# Mutating a nanobody against bacteriophage Gp15

The target was the bacteriophage Gp15 protein from Bacillota.

Target sequence: MNLLIDLAPITVDIDGIEYGINSDFRTSILFELLMQDNEINEEYKIINALELYYPVVPTNINEAVEKILWFYRCGKDISYQKRNAKCKGGTQIYSFEHDDDYIYSAFLDQYGVDLQDIDYLHWWKFKAMFKSLKEDNEIVKIMGYRSIDLSKIKAKEEKMHYRKMKELYKIPKNISASEEAKLKNIEEALLSGKDLMNLL

Starting nanobody, numbered sequentially like the target: QVQLQESGGGLVQAGGSLRLSCAASGTTFALYDFGWYRQAPGKERELVAGIDTGGDTNYADSVKSRFTISRDNAKNTVYLQMNSLKPEDTAVYYCAADYMFGYDDPYWGQGTQVTVSS

Predicted complex (target, then binder):
């Protein structure tokens, strides 16, 4: 797929039938947020994803899900080695839930595009524009702070600066109500000096 | 919870072949990236091969062209075809599953032993 030669897709082919797919960037943002929500079981996530992307849901559910994933990935390969070579899981560097105002402002400032005023922007074009945001945008600076490897910074003052910035711009974890209660009890114990082992 | 069960390991002569299988349960298979890792005695666990949700693959240089990773979404199974095996390939082989939308540590199988004799 080449955005300079080929039109970004608005349909997918399943069993020889062409199905429309909701290709606006908002659909794919909603999909990402749905799939990242730990309070929703996987079966319900799949049902909602199908309804989100397909005006007419294909009967071949397995292929329909695989076409959603292909579309969400912009038809491009994601290097498995970069993610799994660390054996520690990846670090999230942006969040459409947490960084929405930074992303909105960046598109307005750099492209003159008001994301709340446009009727349509294809997901693949949105992703290309997002990846091309320049270093003077706050969201790009924030992503830089989140992604930097502190172990590779030699100067003590510089390392302390980035440690502070990483903490300042940390993306909150999406946790369950029982996990929130457990964390709150641990926090209260730390403030009062109680033994943490009894809370675990 | 995601559960991974490796099978297909064993003893094989150098130059031989084995096919490892990793059966996944307790989850929607299509939403996961998978990898095969190995750990020889006294060494760190290393990535052997990976396959993403779109079927794109990646290999360690030491196994490139000899090993093939594949996935069968209908059977919820990941495979590692290992050809032209060498004694250096002797290790415990682990399957790993990584949720494509999450940033948590991968789920790991229990491992299956592969021993390549001369």
């Amino acid at each position: 797929m080449n955005l300079l030669i080929d039109l970004a897709p608005i349909t997918v082919d399943i069993d020889g039938i062409e199905y429309g797919i909701n290709s606006d960037f908002r659909t794919s943002i909603l999909f990402e947020l749905l799939m990242q929500d730990n309070e929703i079981n996987e079966e319900y996530k799949i049902i909602n994803a199908l309804e989100l992307y397909y005006p007419v849901v294909p009967t071949n559910i397995n292929e329909a899900v695989e076409k959603i994933l292909w579309f969400y990935r912009c038809g491009k390969d994601i290097s498995y080695q970069k993610r799994n070579a660390k054996c520690k899981g990846g670090t999230q560097i942006y969040s459409f839930e947490h960084d929405d105002d930074y992303i909105y402002s960046a598109f307005l400032d750099q492209y003159g595009v008001d994301l709340q005023d446009i009727d349509y922007l294809h997901w693949w074009k949105f992703k290309a524009m997002f990846k091309s945001l320049k270093e003077d945008n706050e969201i790009v600076k924030i992503m830089g702070y989140r992604s930097i490897d502190l172990s590779k910074i030699k100067a003590k003052e510089e390392k302390m600066h980035y440690r502070k910035m990483k903490e300042l711009y940390k993306i909150p974890k999406n946790i369950s109500a029982s996990e929130e209660a457990k964390l709150k009890n641990i926090e209260e114990a730390l403030l009062s000096g109680k033994d943490l082992m009894n809370l675990l | 919870q995601v559960q991974l069960q490796e099978s297909g390991g064993g003893l094989v002569q150098a130059g031989g072949s084995l096919r490892l299988s990793c059966a996944a349960s307790g989850t929607t298979f299509a939403l996961y990236d998978f990898g095969w890792y190995r750990q020889a005695p006294g060494k760190e666990r290393e990535l052997v091969a990976g396959i993403d949700t779109g079927g794109d693959t990646n290999y360690a240089d030491s196994v490139k062209s000899r090993f093939t990773i594949s996935r069968d979404n209908a059977k919820n199974t990941v495979y590692l075809q290992m050809n032209s095996l060498k004694p250096e390939d002797t290790a415990v082989y682990y399957c790993a599953a990584d949720y494509m939308f999450g940033y948590d540590d991968p789920y790991w199988g229990q491992g299956t032993q592969v021993t390549v004799s001369s």

All structures and binding effects described here were predicted from computer models, and none was measured.

## The CDR2 loop

The first design carried D52S in CDR2. Binding-wise, it was predicted to be improved. D52 had no steady contact, and S52 only grazed the target's I78 and Y80. The gains lay elsewhere: the binder's Y37 and D98 formed hydrogen bonds to Y80, and its L47 packed against that ring. A smaller, uncharged side chain may have let Y80 settle against the nanobody. This design became the incumbent, the best so far and the base for further mutation.

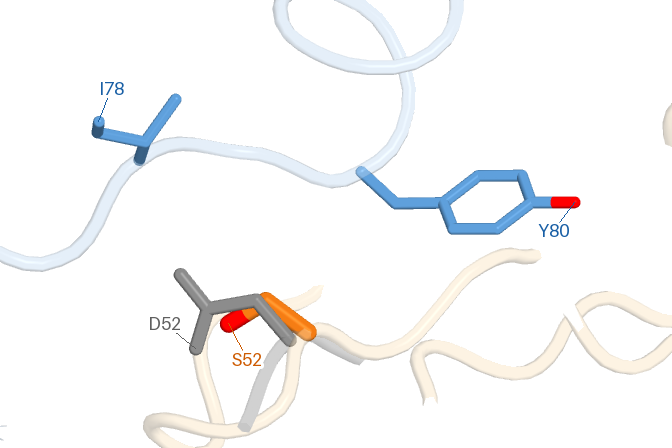
D52S beside the target's I78 and Y80, with the old side chain in gray, the new one in orange and target residues in blue. Dashes in these pictures mark polar contacts in a single prediction; the discussion ignores those that don't recur across predictions.

With G54I, the binder was predicted to hold the target about as firmly as the incumbent did. Glycine had brushed the target's R73 and D77, while isoleucine packed against L69 and R73. CDR3 gained contacts too, but the binder's Y37 and L47 let go of Y80, and its N73 lost a hydrogen bond to the target's E66. Gains and losses apparently cancelled, and G54 stayed.

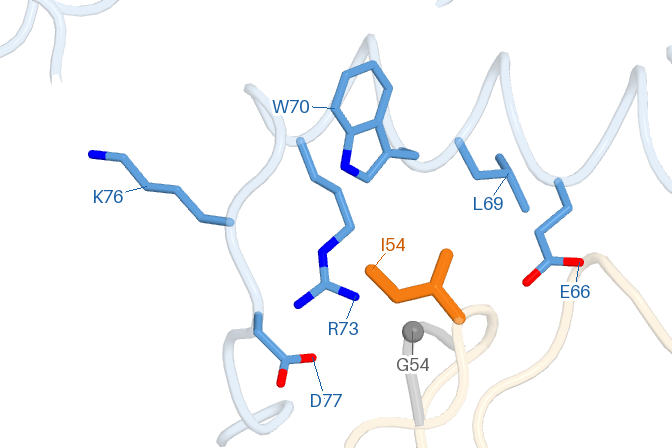
G54I with the target's E66, L69, R73 and D77.

## The aromatic residues of CDR3 and CDR1

Next came F101W in CDR3, a large downgrade to predicted binding. F101 had nestled among F31, M35, L69 and Y72, a hydrophobic patch on the target's helices. With tryptophan, no reliable binding pose emerged, so there were no new contacts to inspect. The larger ring may not have fitted, and phenylalanine was kept.

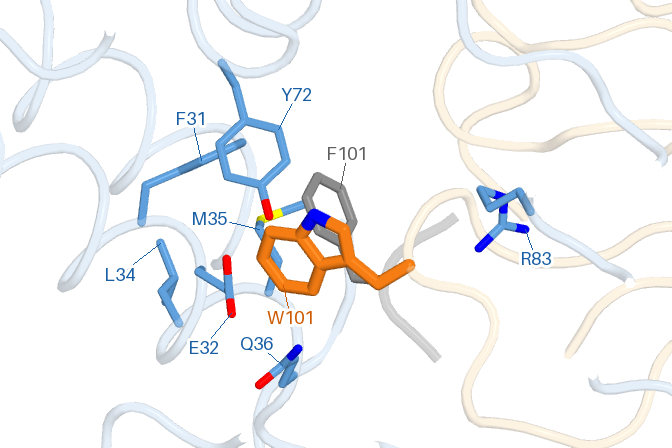
F101W laid onto the incumbent's pose, near the target's F31, M35, Q36 and Y72.

The Y32F variant, altered in CDR1, had impaired binding in the model. Y32 had lightly touched the target's E42, whereas phenylalanine made no steady contact, although the binder's G55 gained a backbone hydrogen bond to the target's D77. The tyrosine hydroxyl probably suited the neighboring carboxylate better than a bare ring did. Y32 remained.

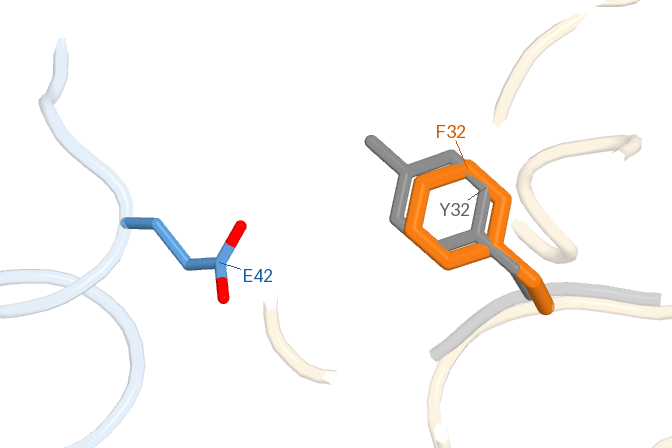
Y32F beside the target's E42.

With L31M in CDR1 and Y99S in CDR3, the binder was expected to hold the target far less firmly. M31 kept leucine's packing on the target's M35 and L69 but exchanged E42 for V65. Y99 had packed on M35 and made hydrogen bonds to the M35 backbone, K45 and R83; the short serine kept none of this. Other contacts rearranged, and the binder's F101 lost the target's F31. Losing the tyrosine looked costly, but the mutations were not separated, and both were dropped.

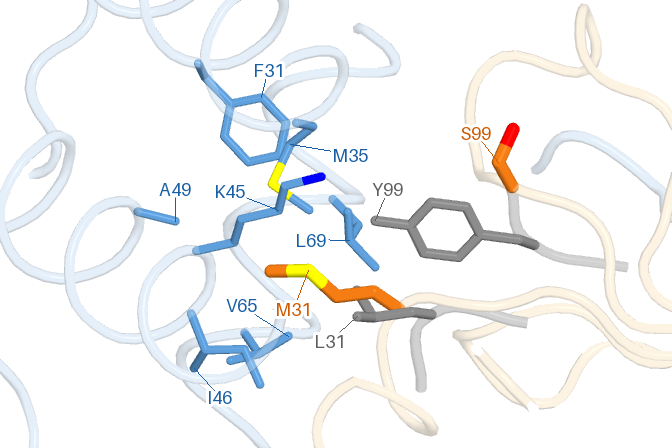
L31M and Y99S with the target's M35, K45, V65 and L69.

Pairing G54F in CDR2 with Y103I in CDR3 amounted to a severe downgrade in predicted binding. G54 had lain close to the target's R73 and D77, and Y103 had packed on its loop residues T91 and Q92. The variant could not be placed with confidence. Position 54 had tolerated isoleucine, but a rigid ring there, the loss of Y103 or both could have been responsible. The incumbent stood.

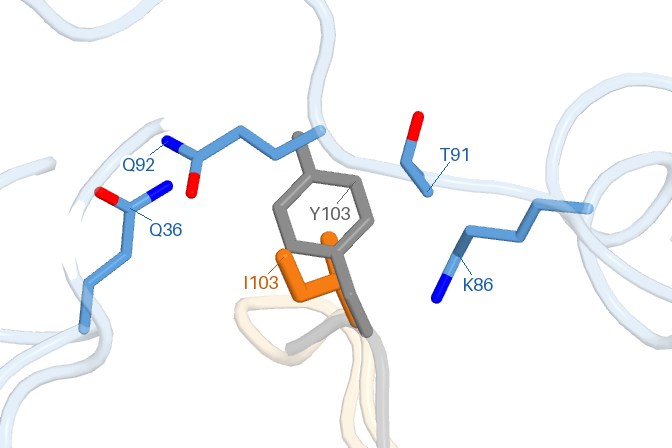
Y103I laid onto the incumbent's pose, near the target's T91 and Q92.

## Along CDR1 and across to CDR3

For T28I in CDR1, computed binding was improved. Isoleucine preserved threonine's backbone hydrogen bond and packing with the target's E42, and extended the packing to I46. The binder's G55 also gained a backbone hydrogen bond to the target's D77. Replacing a hydroxyl with more hydrocarbon plausibly suited the nonpolar I46, at no cost to a bond made by the main chain. T28I joined D52S in the new incumbent.

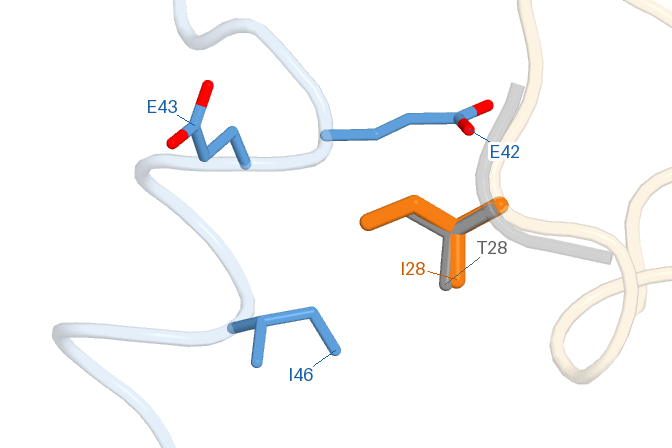
T28I with the target's E42, E43 and I46.

With A30I, two positions along, the modelled hold on the target was about as firm as before. Alanine had skimmed the target's E66 and L69, and isoleucine packed on V65 instead. Meanwhile, the binder's G54 lost a backbone hydrogen bond to the target's D77, perhaps offsetting the new packing. A30 was retained.

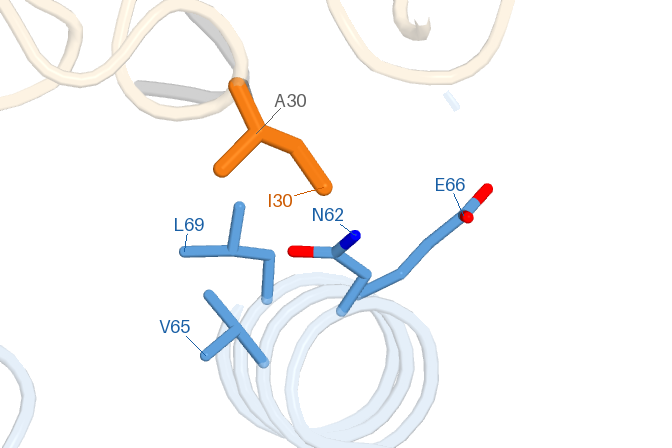
A30I with the target's V65, E66 and L69.

The combination of G35F in CDR1 and F101Y in CDR3 was a major downgrade to expected binding. The binder's G35 had sat just within reach of the target's Y80, while F101 had occupied the hydrophobic patch and made a backbone hydrogen bond to Q36. The model found no dependable pose for the variant. A ring at position 35 might have crowded Y80, or a hydroxyl at 101 might have been poorly accommodated among nonpolar groups. Neither was tested alone, and neither was kept.

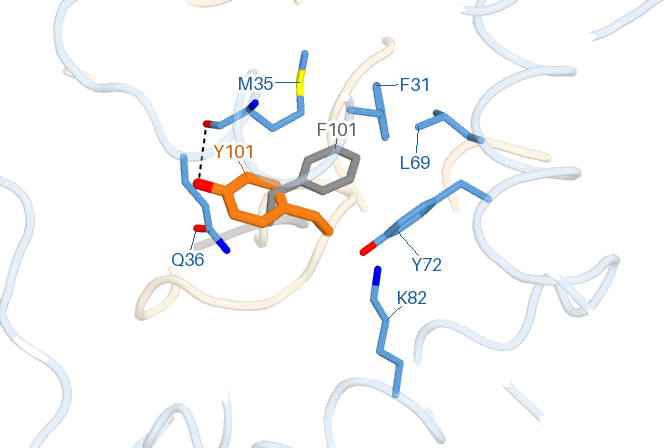
F101Y near the target's F31, M35, L69 and Y72.

## Positions 51 and 53 in CDR2

The next design combined I51V and T53Q, and its predicted binding was improved. Valine, like isoleucine, made only glancing contact with the target's Y80. T53 had just reached the target's R73, but Q53 formed hydrogen bonds to both E66 and R73 and packed on L69. Glutamine's longer arm ends in an amide that can donate to a carboxylate and accept from an arginine, which likely suited this pair. Although the binder's Y103 lost its packing on T91, this design became the incumbent.

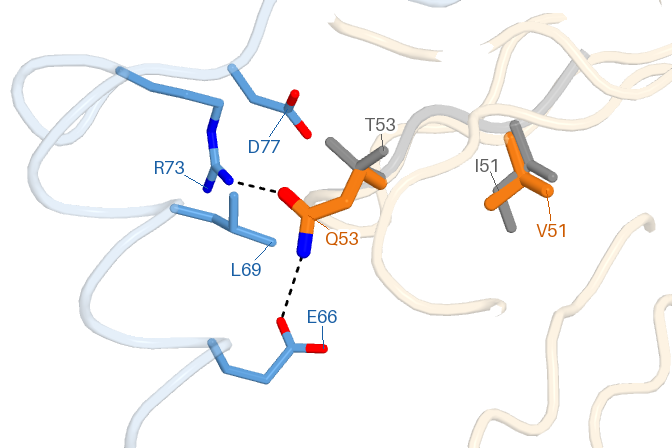
T53Q and I51V with the target's E66, L69, R73 and D77.

With V51I, which restored the original residue, the binder was computed to hold the target just about as firmly. Either side chain merely brushed the target's Y80. Because Q53 was still present, this reversal pointed to T53Q as the source of the preceding gain. The incumbent kept V51.

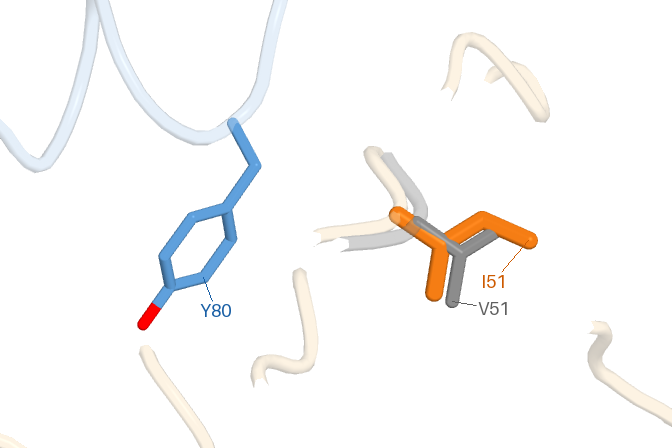
V51I beside the target's Y80.

## The tip of CDR3

Y99D was a steep downgrade to modelled binding. The tyrosine had packed on the target's M35 and formed hydrogen bonds to that residue's backbone and to K45. Aspartate yielded no trustworthy pose. An acid might seem a natural partner for lysine, but this one lacked the ring's reach and surface, and could not normally donate a hydrogen bond. It was discarded.

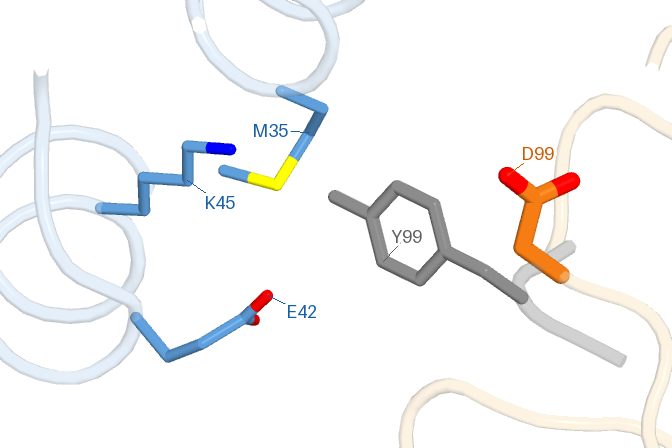
Y99D near the target's M35, E42 and K45.

Binding-wise, the G102I variant was heavily impaired in the prediction. Glycine had no steady target contact, while isoleucine packed on the target's E32 and Q36. However, the pose shifted, and the binder's G55 and D56 in CDR2 lost their hold on the target's D77. Glycine may have provided the clearance or backbone flexibility needed to seat both loops together, and it stayed.

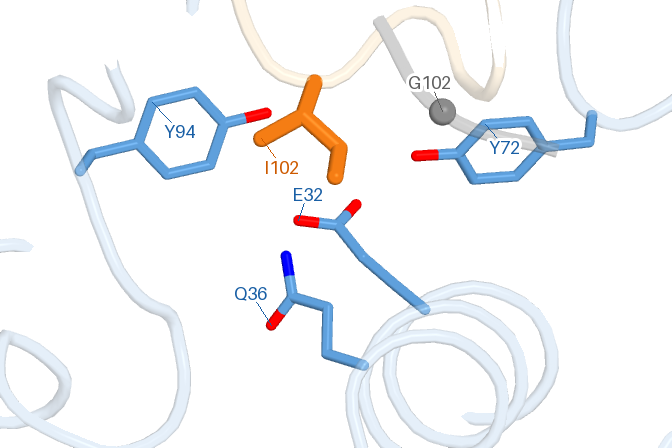
G102I near the target's E32 and Q36, with the old binder laid onto the new pose.

With Y99E, the binder's predicted hold on the target was far weaker. In place of tyrosine's contacts with the target's M35 and K45, glutamate left no credible pose. Extra length did not rescue the acid. Together with the aspartate and serine designs, this suggested that the site needed the ring and its hydroxyl, and Y99 was kept.

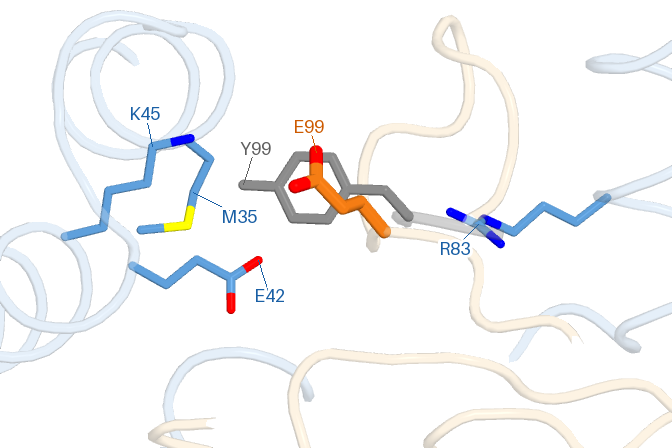
Y99E near the target's M35, E42, K45 and R83.

F101L was a large downgrade to computed binding. Leucine still packed on the target's F31, M35 and Y72, but lost phenylalanine's contact with L69 and the backbone hydrogen bond to Q36. The binder's Y103 regained the target's T91, evidently without compensating. Since tryptophan had also fared badly, the patch seemed to select for shape as well as hydrophobicity. F101 remained.

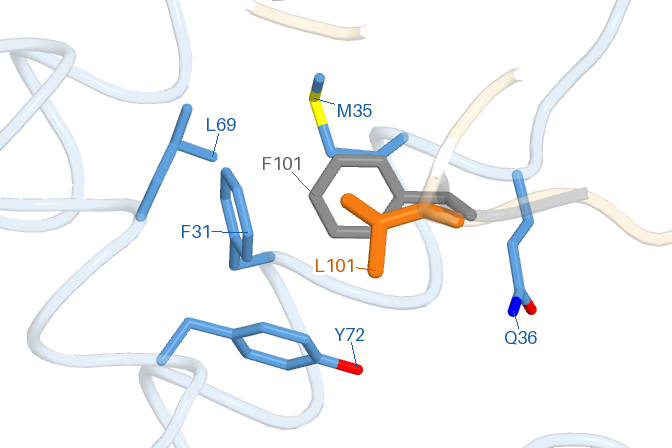
F101L with the target's F31, M35, Q36, L69 and Y72.

## The whole interface

The best design carried T28I, I51V, D52S and T53Q. It had a confidently modelled interface and was predicted to bind far better than the starting nanobody.

Final sequence: QVQLQESGGGLVQAGGSLRLSCAASGTIFALYDFGWYRQAPGKERELVAGVSQGGDTNYADSVKSRFTISRDNAKNTVYLQMNSLKPEDTAVYYCAADYMFGYDDPYWGQGTQVTVSS

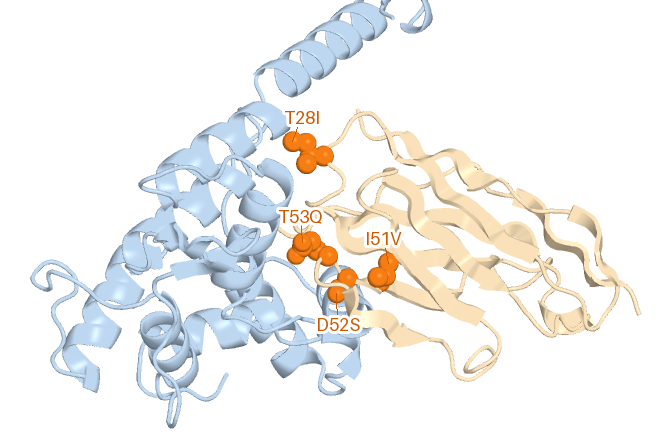
The final complex, with the target in pale blue, the binder in pale orange and the side chains that differ from the start as orange spheres.

The predictions favored a binder anchored by CDR3, with phenylalanine at 101 against the target's F31, M35, L69 and Y72, and tyrosine at 99 spanning M35 and K45. In CDR1, they favored hydrophobic I28 against the target's I46 and the hydroxyl-bearing Y32 beside E42, with L31 also packing on those helices. In CDR2, they favored a small, neutral serine at 52 and a long amide at 53 bridging the target's E66 and R73. The binder's G55 and D56 held the target's D77, while its Y37, L47 and D98 gathered around Y80.

The predictions disfavored acids at binder position 99, a larger ring or leucine at 101, and added bulk at 102. Isoleucine at 30 or 54 offered no net benefit, and position 51 accepted valine or isoleucine. Throughout, new packing was favored only when the binder's hold on the rest of the target was largely preserved.